# Designing a minibinder against a nucleotidyltransferase

Target nucleotidyltransferase: MEAQKDFKELLELFNGHKVEYMIVGAYALAFYGVPRFTADIDIFVHPSPENAKKILSALADFGFSSLSLTIEDFQNPDSVVQLGVPPVRIDIITSITGVTWEDADKGKQEGLYGDVPVHFLGKEQYITNKRATGRKKDLADLESLGEE

Starting minibinder, 93 residues: MDDDDDDEDDEDFEEFDRLLEEAFGEVGEIARELKAEIFWVIRRKKGKLPRVIIYYGDELIFDREVDPDENPFAVLVQAMFDFLDELLKALRQ

A model of the two together, with the target as the first chain:
């Protein structure tokens, strides 16, 4: 499957600006061998003032130089910023259920999105997150992975 | 806060996006090019109302908090539809 152009561009910018992040959600599940087709990418970012500045710099280079996004949108573990780049959506989140940034960072895995080196939520943390969220679709994802 | 919790919003947006394609797809290439110039942001923060923001190129065309009884994606889709409709009318003149 060919990598989506906008996702690839954003991830390259995150790498170039040294943003602390990892891919979660459907693309993390796909990394562990369970393909999902989705028009959105979910990116978990370190909620800190320093990382927020890097995120804003990367988003400005990506084409979002809006005055409506500020450090407050990314510095605390309480926010979701959804960006529509038709035909796709980019979700930047500062927290996930059941897993702290520190635990996720310790367990994160290195991988590829297309030819772009990226970080993925670790498998144990993925399982913990889906169990903690506990919706029917989350439990189905765990079943697809061979976990319950 | 977990982005996976907005699956219901995704289904509403996909249905509305499908209806937008039906309404504007018959106008052809021009409508497709205009839609590609639209970017949007939805901000969600614990303890605050969601905010919907829409740009045409680098121009801000919509920026509003979403009331508690509104669906942020429905607000987004309606705002996009209204803007595209007005812009297509202006281009036709």
């Amino acid at each position: 499957m060919e990598a989506q152009k906008d996702f690839k561009e954003l991830l390259e910018l995150f790498n170039g600006h040294k943003v602390e992040y990892m891919i979660v959600g459907a693309y993390a599940l796909a990394f562990y061998g369970v393909p999902r087709f989705t028009a959105d990418i979910d990116i978990f970012v370190h909620p800190s003032p320093e990382n927020a500045k890097k995120i804003l710099s990367a988003l400005a280079d990506f084409g979002f130089s809006s005055l409506s996004l500020t450090i407050e949108d990314f510095q605390n573990p309480d926010s979701v910023v959804q960006l529509g780049v038709p035909p796709v959506r980019i979700d930047i989140i500062t927290s996930i259920t059941g897993v702290t940034w520190e635990d996720a960072d310790k367990g994160k895995q290195e991988g590829l999105y297309g030819d772009v080196p990226v970080h993925f939520l670790g498998k144990e943390q993925y399982i913990t997150n889906k169990r903690a969220t506990g919706r029917k679709k989350d439990l189905a994802d765990l079943e697809s992975l061979g976990e319950e | 806060m977990d982005d996976d919790d907005d699956d219901e919003d995704d289904e509403d947006f996909e249905e509305f996006d499908r209806l937008l394609e039906e309404a504007f797809g018959e106008v052809g290439e021009i409508a497709r090019e205009l839609k590609a110039e639209i970017f949007w942001v939805i901000r969600r923060k614990k303890g605050k109302l969601p905010r919907v923001i829409i740009y045409y190129g680098d121009e801000l065309i919509f920026d509003r908090e979403v009331d508690p009884d509104e669906n942020p994606f429905a607000v987004l889709v309606q705002a996009m539809f209204d803007f595209l409709d007005e812009l297509l009318k202006a281009l036709r003149q």

The site centered on a target strand running from Ser79 to Val85, with neighboring loops and Arg89 close by. The binder's first strand paired with it, residues 40, 42, 44 and 46 making backbone hydrogen bonds to target Gly84, Gln82, Val80 and Asp78. All structures and effects on binding described here came from computer prediction, not laboratory measurement.

## The surface around target Gln82

Trial 1 changed Phe73 to Met in the binder's second helix, where the ring had rested against target Gln82. This was probably a neutral change for predicted binding. Methionine only grazed target Arg89, suggesting that the ring's contact mattered little. The starting design remained the running best.

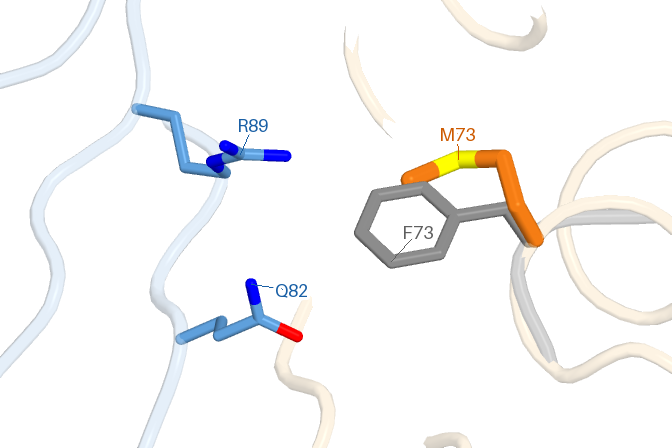
Phe73 to Met near target Gln82 and Arg89, with the old side chain gray, the new one orange and target residues blue. Throughout, dashed lines are the polar contacts of just the one model drawn; only those that persist from model to model count as bonds in the text.

Trial 2 changed Trp40 to Leu in the first strand. Tryptophan had lain against target Gln82, Leu83, Gly84 and Arg89. With leucine introduced, the model showed looser binding, and the mutation was dropped. The backbone bond to target Gly84 survived, but the packing disappeared and the binder shifted. Leucine probably could not cover this surface as a flat aromatic ring could.

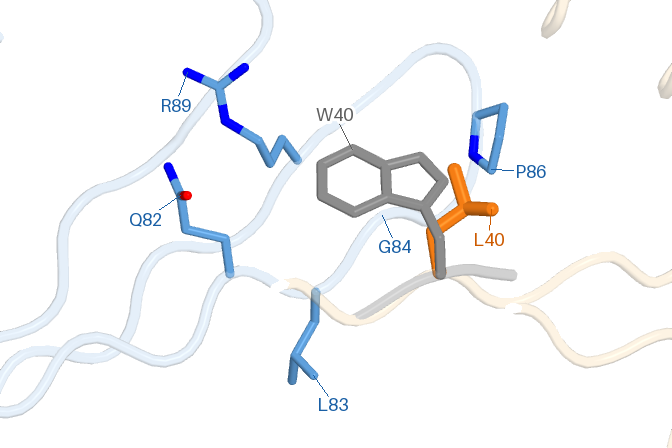
Trp40 to Leu, with target Gln82, Leu83, Gly84, Pro86 and Arg89.

## The margins of the interface

Trial 3 combined Asp4 to Glu, Lys46 to His and Ile53 to Leu. Asp4 had hydrogen-bonded through the backbone to target Arg135 and Lys137, Lys46 had paired with target Asp78, and Ile53 had brushed target Ser68. Per the model, the set probably left affinity unaltered, and it was not kept. Glu4 found no steady partner, while the other two preserved their predecessors' contacts.

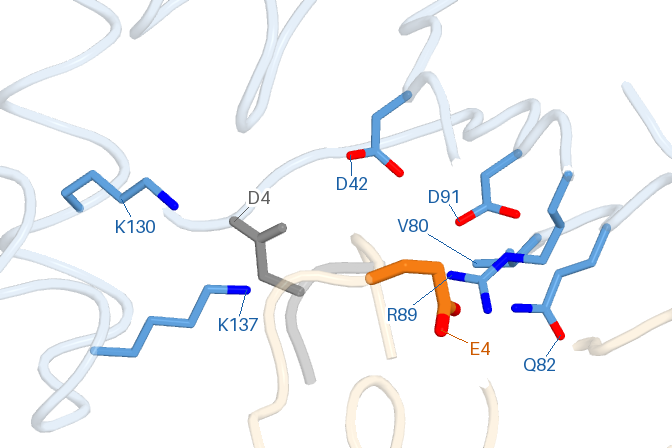
Asp4 to Glu, with target residues including Arg89, Asp91, Lys130 and Lys137.

Trial 4 tested Lys46 to Tyr alone, at the loop position bonded to target Asp78. The variant was predicted to be neither stronger nor weaker than the running best and was set aside. Tyrosine kept the bond, which uses only backbone atoms, probably explaining why such different side chains were tolerated.

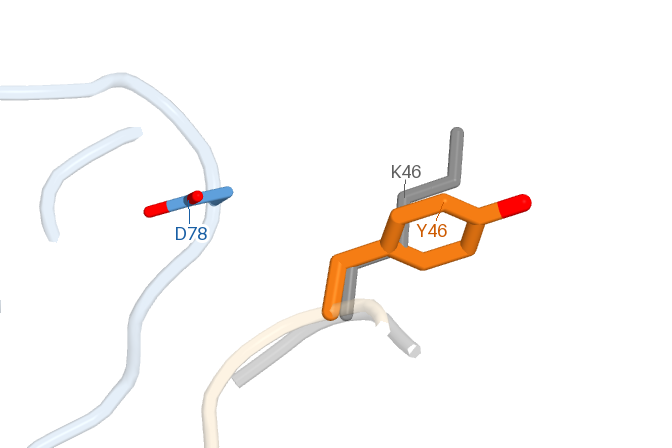
Lys46 to Tyr beside target Asp78.

## The first strand and the helices

Trial 5 combined Phe39 to Met, Arg43 to Lys and Gln78 to Asn. Phe39 had touched target Val85. Arg43 had formed a salt bridge with target Asp73, bonded to the backbone of Ser68 and leaned on Leu69. Binder Gln78, in the second helix, had no steady contact. Incorporating all three boosted predicted affinity, giving a new running best.

In the shifted pose, Met39 reached target Gly63 and Phe64 as well as Val85. Lys43 retained the salt bridge and hydrogen bond, and Asn78 remained uninvolved. Flexible methionine may have fitted the hydrophobic patch better, but no mutation could be credited individually.

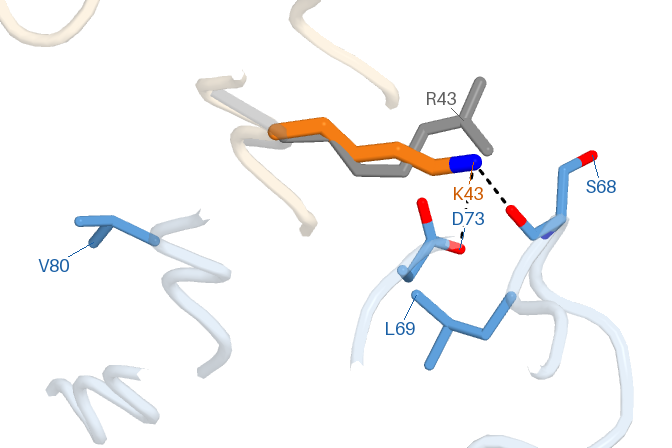
Arg43 to Lys, with target Ser68, Leu69, Asp73 and Val80.

Trial 6 repeated Phe73 to Met in this background, where the ring only skimmed target Arg89. The computed verdict was a probably neutral change, and phenylalanine stayed. Methionine made equally slight contact, although the pose moved.

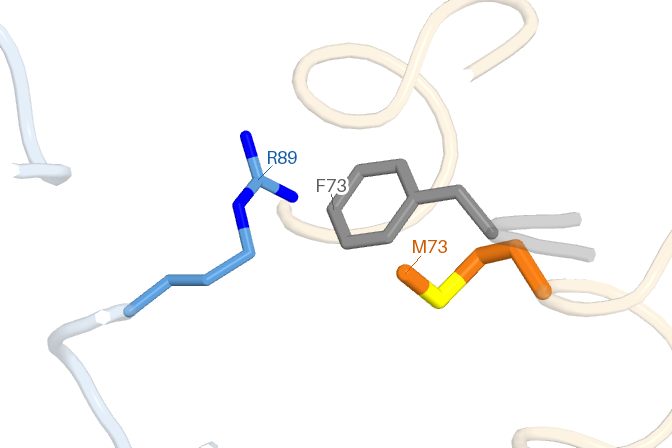
Phe73 to Met near target Arg89.

Trial 7 changed Asp7 to Tyr in the first helix, removing a salt bridge with target Lys136. With tyrosine introduced, predicted binding held steady, so the running best stood. The binder moved, and the ring settled against target Ile93 and Ile96. Hydrophobic contact may have compensated for the lost charge pair.

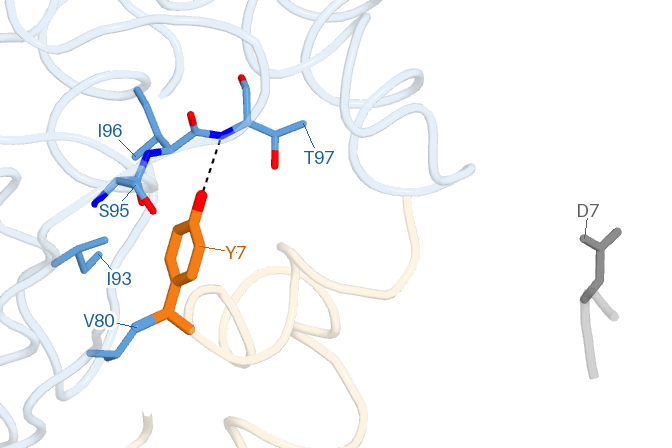
Asp7 to Tyr near target Ile93, Ser95, Ile96 and Thr97, with the old binder overlaid on the new pose.

Trial 8 changed Phe73 to Trp, enlarging the ring that skimmed target Arg89. According to the model, affinity was probably unchanged, and the mutation was not adopted. Tryptophan did pack against the arginine, a reminder that an added contact need not improve a design.

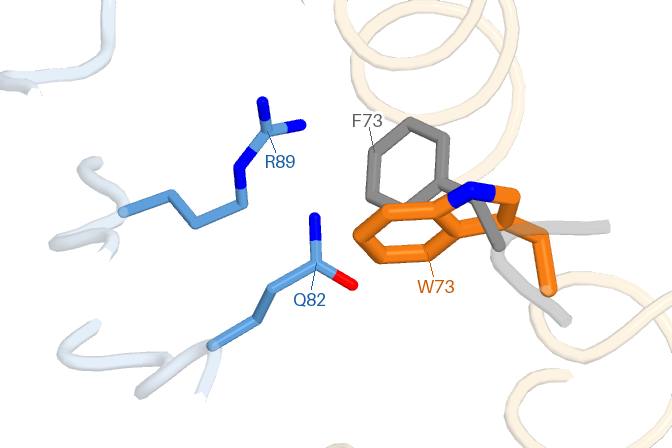
Phe73 to Trp, with target Gln82 and Arg89.

Trial 9 changed Arg44 to Leu in the first strand. Arginine had paired with and packed against target Val80, and had hydrogen-bonded to Gln82. This variant was predicted to be the stronger binder and became the running best. Leucine kept both Val80 interactions but gave up the bond to Gln82. A compact hydrophobic side chain probably suited the valine better than a long, charged one.

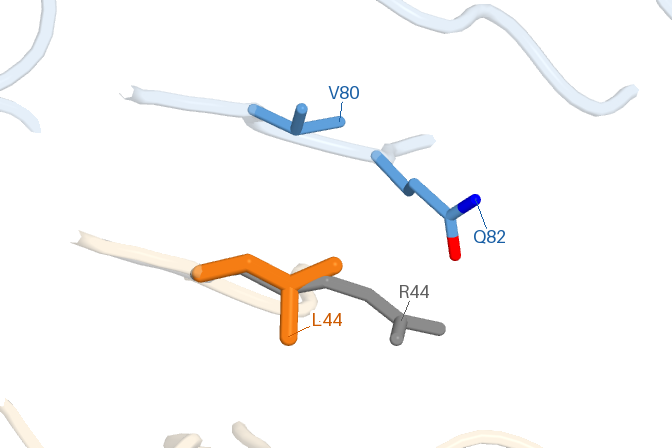
Arg44 to Leu, with target Val80 and Gln82.

## The target's serine loop

Trial 10 changed Tyr55 to Phe in the binder's second strand. Tyrosine had packed against target Ser66 and Leu67 and hydrogen-bonded to Ser66 and Ser68. Incorporating phenylalanine reduced predicted affinity, so tyrosine was retained. The ring still packed, but the hydrogen bonds vanished with the hydroxyl group, suggesting that this polar tip helped secure the loop.

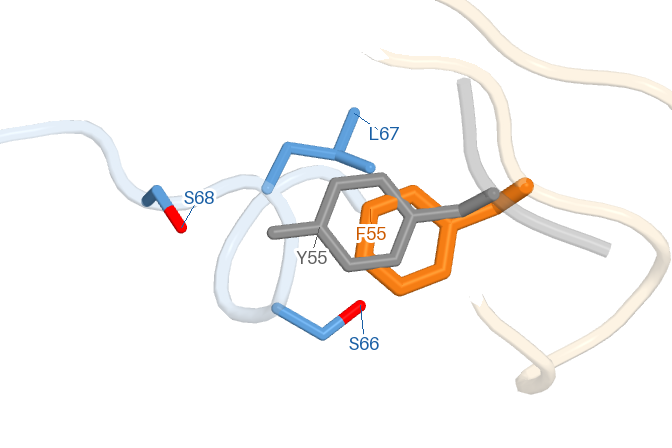
Tyr55 to Phe, with target Ser66, Leu67 and Ser68.

## The region around target Gly84

Trial 11 changed Ile38 to Lys in the first strand, where isoleucine had lightly touched target Gly84, Val85 and Pro86. The prediction was a far worse binder, and the mutation was discarded. Lysine reached target Phe62 and Phe64, bonding to the Phe62 backbone, but the pose shifted. Binder Val27 lost target Pro86, and binder Met39 lost Phe64. A charge in these hydrophobic surroundings may have disturbed the fit.

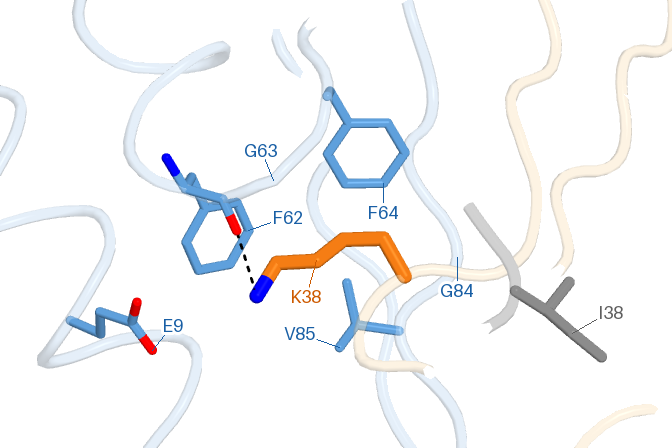
Ile38 to Lys near target Phe62, Phe64, Gly84 and Val85, with the old binder overlaid on the new pose.

Trial 12 changed Trp40 to Tyr. Tryptophan had by then spanned target Gln82, Leu83, Gly84, Pro86 and Arg89, hydrogen-bonding to Gly84. With tyrosine introduced, the model showed tighter binding, and this became the running best. Tyrosine kept the backbone pairing, covered target residues 82 to 84 and added a hydrogen bond to Gln82, against which binder Ile42 now packed. It probably supplied the flat surface that leucine lacked, together with a well-placed hydroxyl.

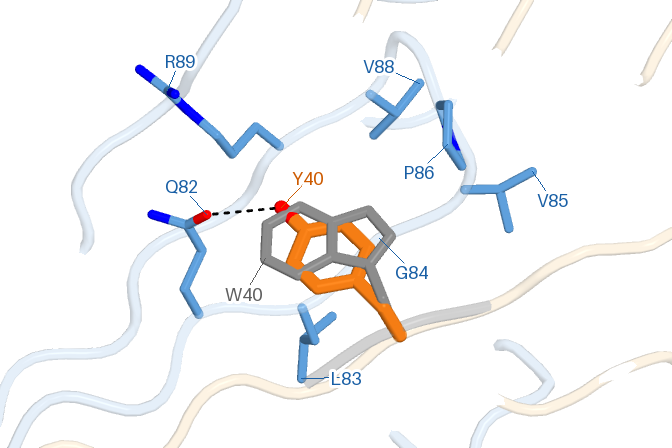
Trp40 to Tyr, with target Gln82 through Pro86, Val88 and Arg89.

## The paired strands and their surroundings

Trial 13 combined Glu21 to Ala, Phe24 to His and Leu44 to Glu. In the first helix, Glu21 had formed a salt bridge with target Arg89, and Phe24 had rested on Pro86, Pro87 and Arg89. Leu44 had packed against target Val80. Per the model, the set sharply lowered affinity, and it was rejected. Ala21 and His24 made no steady contacts, Glu44 kept only its backbone bond, and the binder shifted. Any of these losses could have contributed.

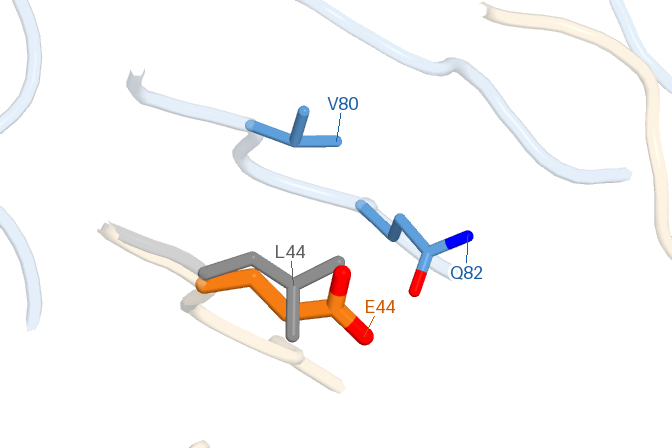
Leu44 to Glu, with target Val80 and Gln82.

Trial 14 combined Ile38 to Val, Tyr40 to Pro and Ile42 to Ala. Ile38 had grazed target residues 84 to 86, Tyr40 had bonded to Gln82 and Gly84, and Ile42 had paired with and packed against Gln82. The variant was predicted to be much the weaker binder and was not kept. Backbone bonds persisted at positions 40 and 42, but Val38 lost contact, Pro40 no longer reached target Gln82, and the first helix lost its packing on the target prolines. Smaller side chains and proline's poor fit in strands were plausible causes that could not be separated.

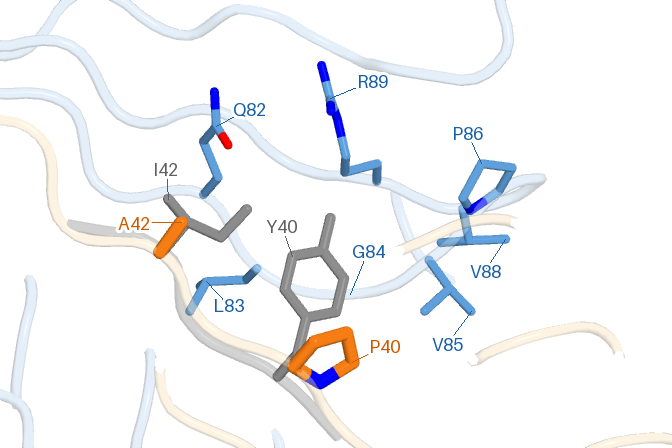
Tyr40 to Pro and Ile42 to Ala, with target Gln82 through Pro86, Val88 and Arg89.

Trial 15 combined Asp10 to Gly, Tyr40 to Trp and Ile53 to Gln. Asp10 had formed a salt bridge with target Lys136, Tyr40 had hydrogen-bonded to Gln82, and Ile53 had brushed Ser68. Incorporating the three reduced predicted affinity, so the running best stood. Both the salt bridge and the Gln82 hydrogen bond disappeared, while Gln53 remained marginal. The result agreed with trial 12, although glycine could also have weakened the first helix.

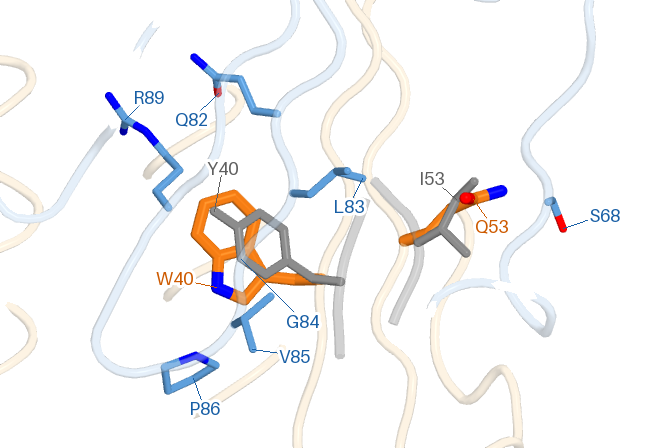
Tyr40 to Trp and Ile53 to Gln, with target Ser68, Gln82 through Pro86 and Arg89.

## The resulting interface

The best design came from trial 12 and carried Phe39 to Met, Trp40 to Tyr, Arg43 to Lys, Arg44 to Leu and Gln78 to Asn. It was predicted to bind far better than the start, with a confidently modelled interface.

Final sequence: MDDDDDDEDDEDFEEFDRLLEEAFGEVGEIARELKAEIMYVIKLKKGKLPRVIIYYGDELIFDREVDPDENPFAVLVNAMFDFLDELLKALRQ

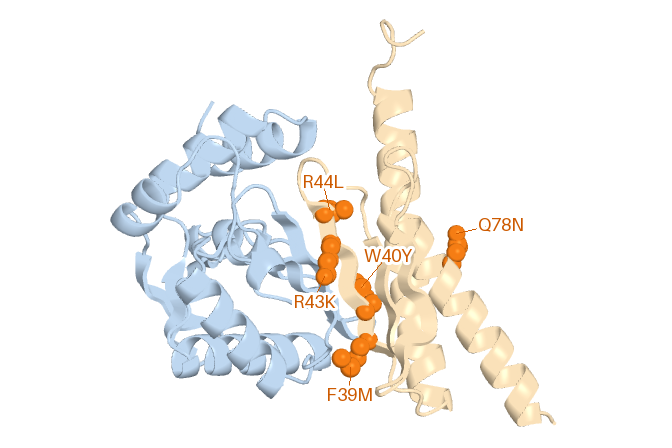
The final complex, with the target pale blue, the binder pale orange and side chains differing from the start as orange spheres.

The predictions favored a binder strand paired with target residues 78 to 84 and carrying side chains matched to that surface. The clearest preferences were tyrosine at binder position 40 for target Gln82, hydrophobic leucine at 44 for Val80, and tyrosine at 55, with its hydroxyl, for Ser66 and Ser68.

Other features of the favored design were tested only in groups. Binder Met39 covered target Phe64 and Val85, Ile42 packed on Gln82, and Phe24 rested on Pro86 and Pro87. Binder Lys43, Glu21 and Asp10 supplied opposite charges for target Asp73, Arg89 and Lys136. Binder positions 7, 46 and 73 tolerated the replacements tried.

The predictions argued against lysine at binder position 38, losing the ring at 40 or the hydroxyl at 55, and combinations that stripped hydrophobic packing from the first strand and helix.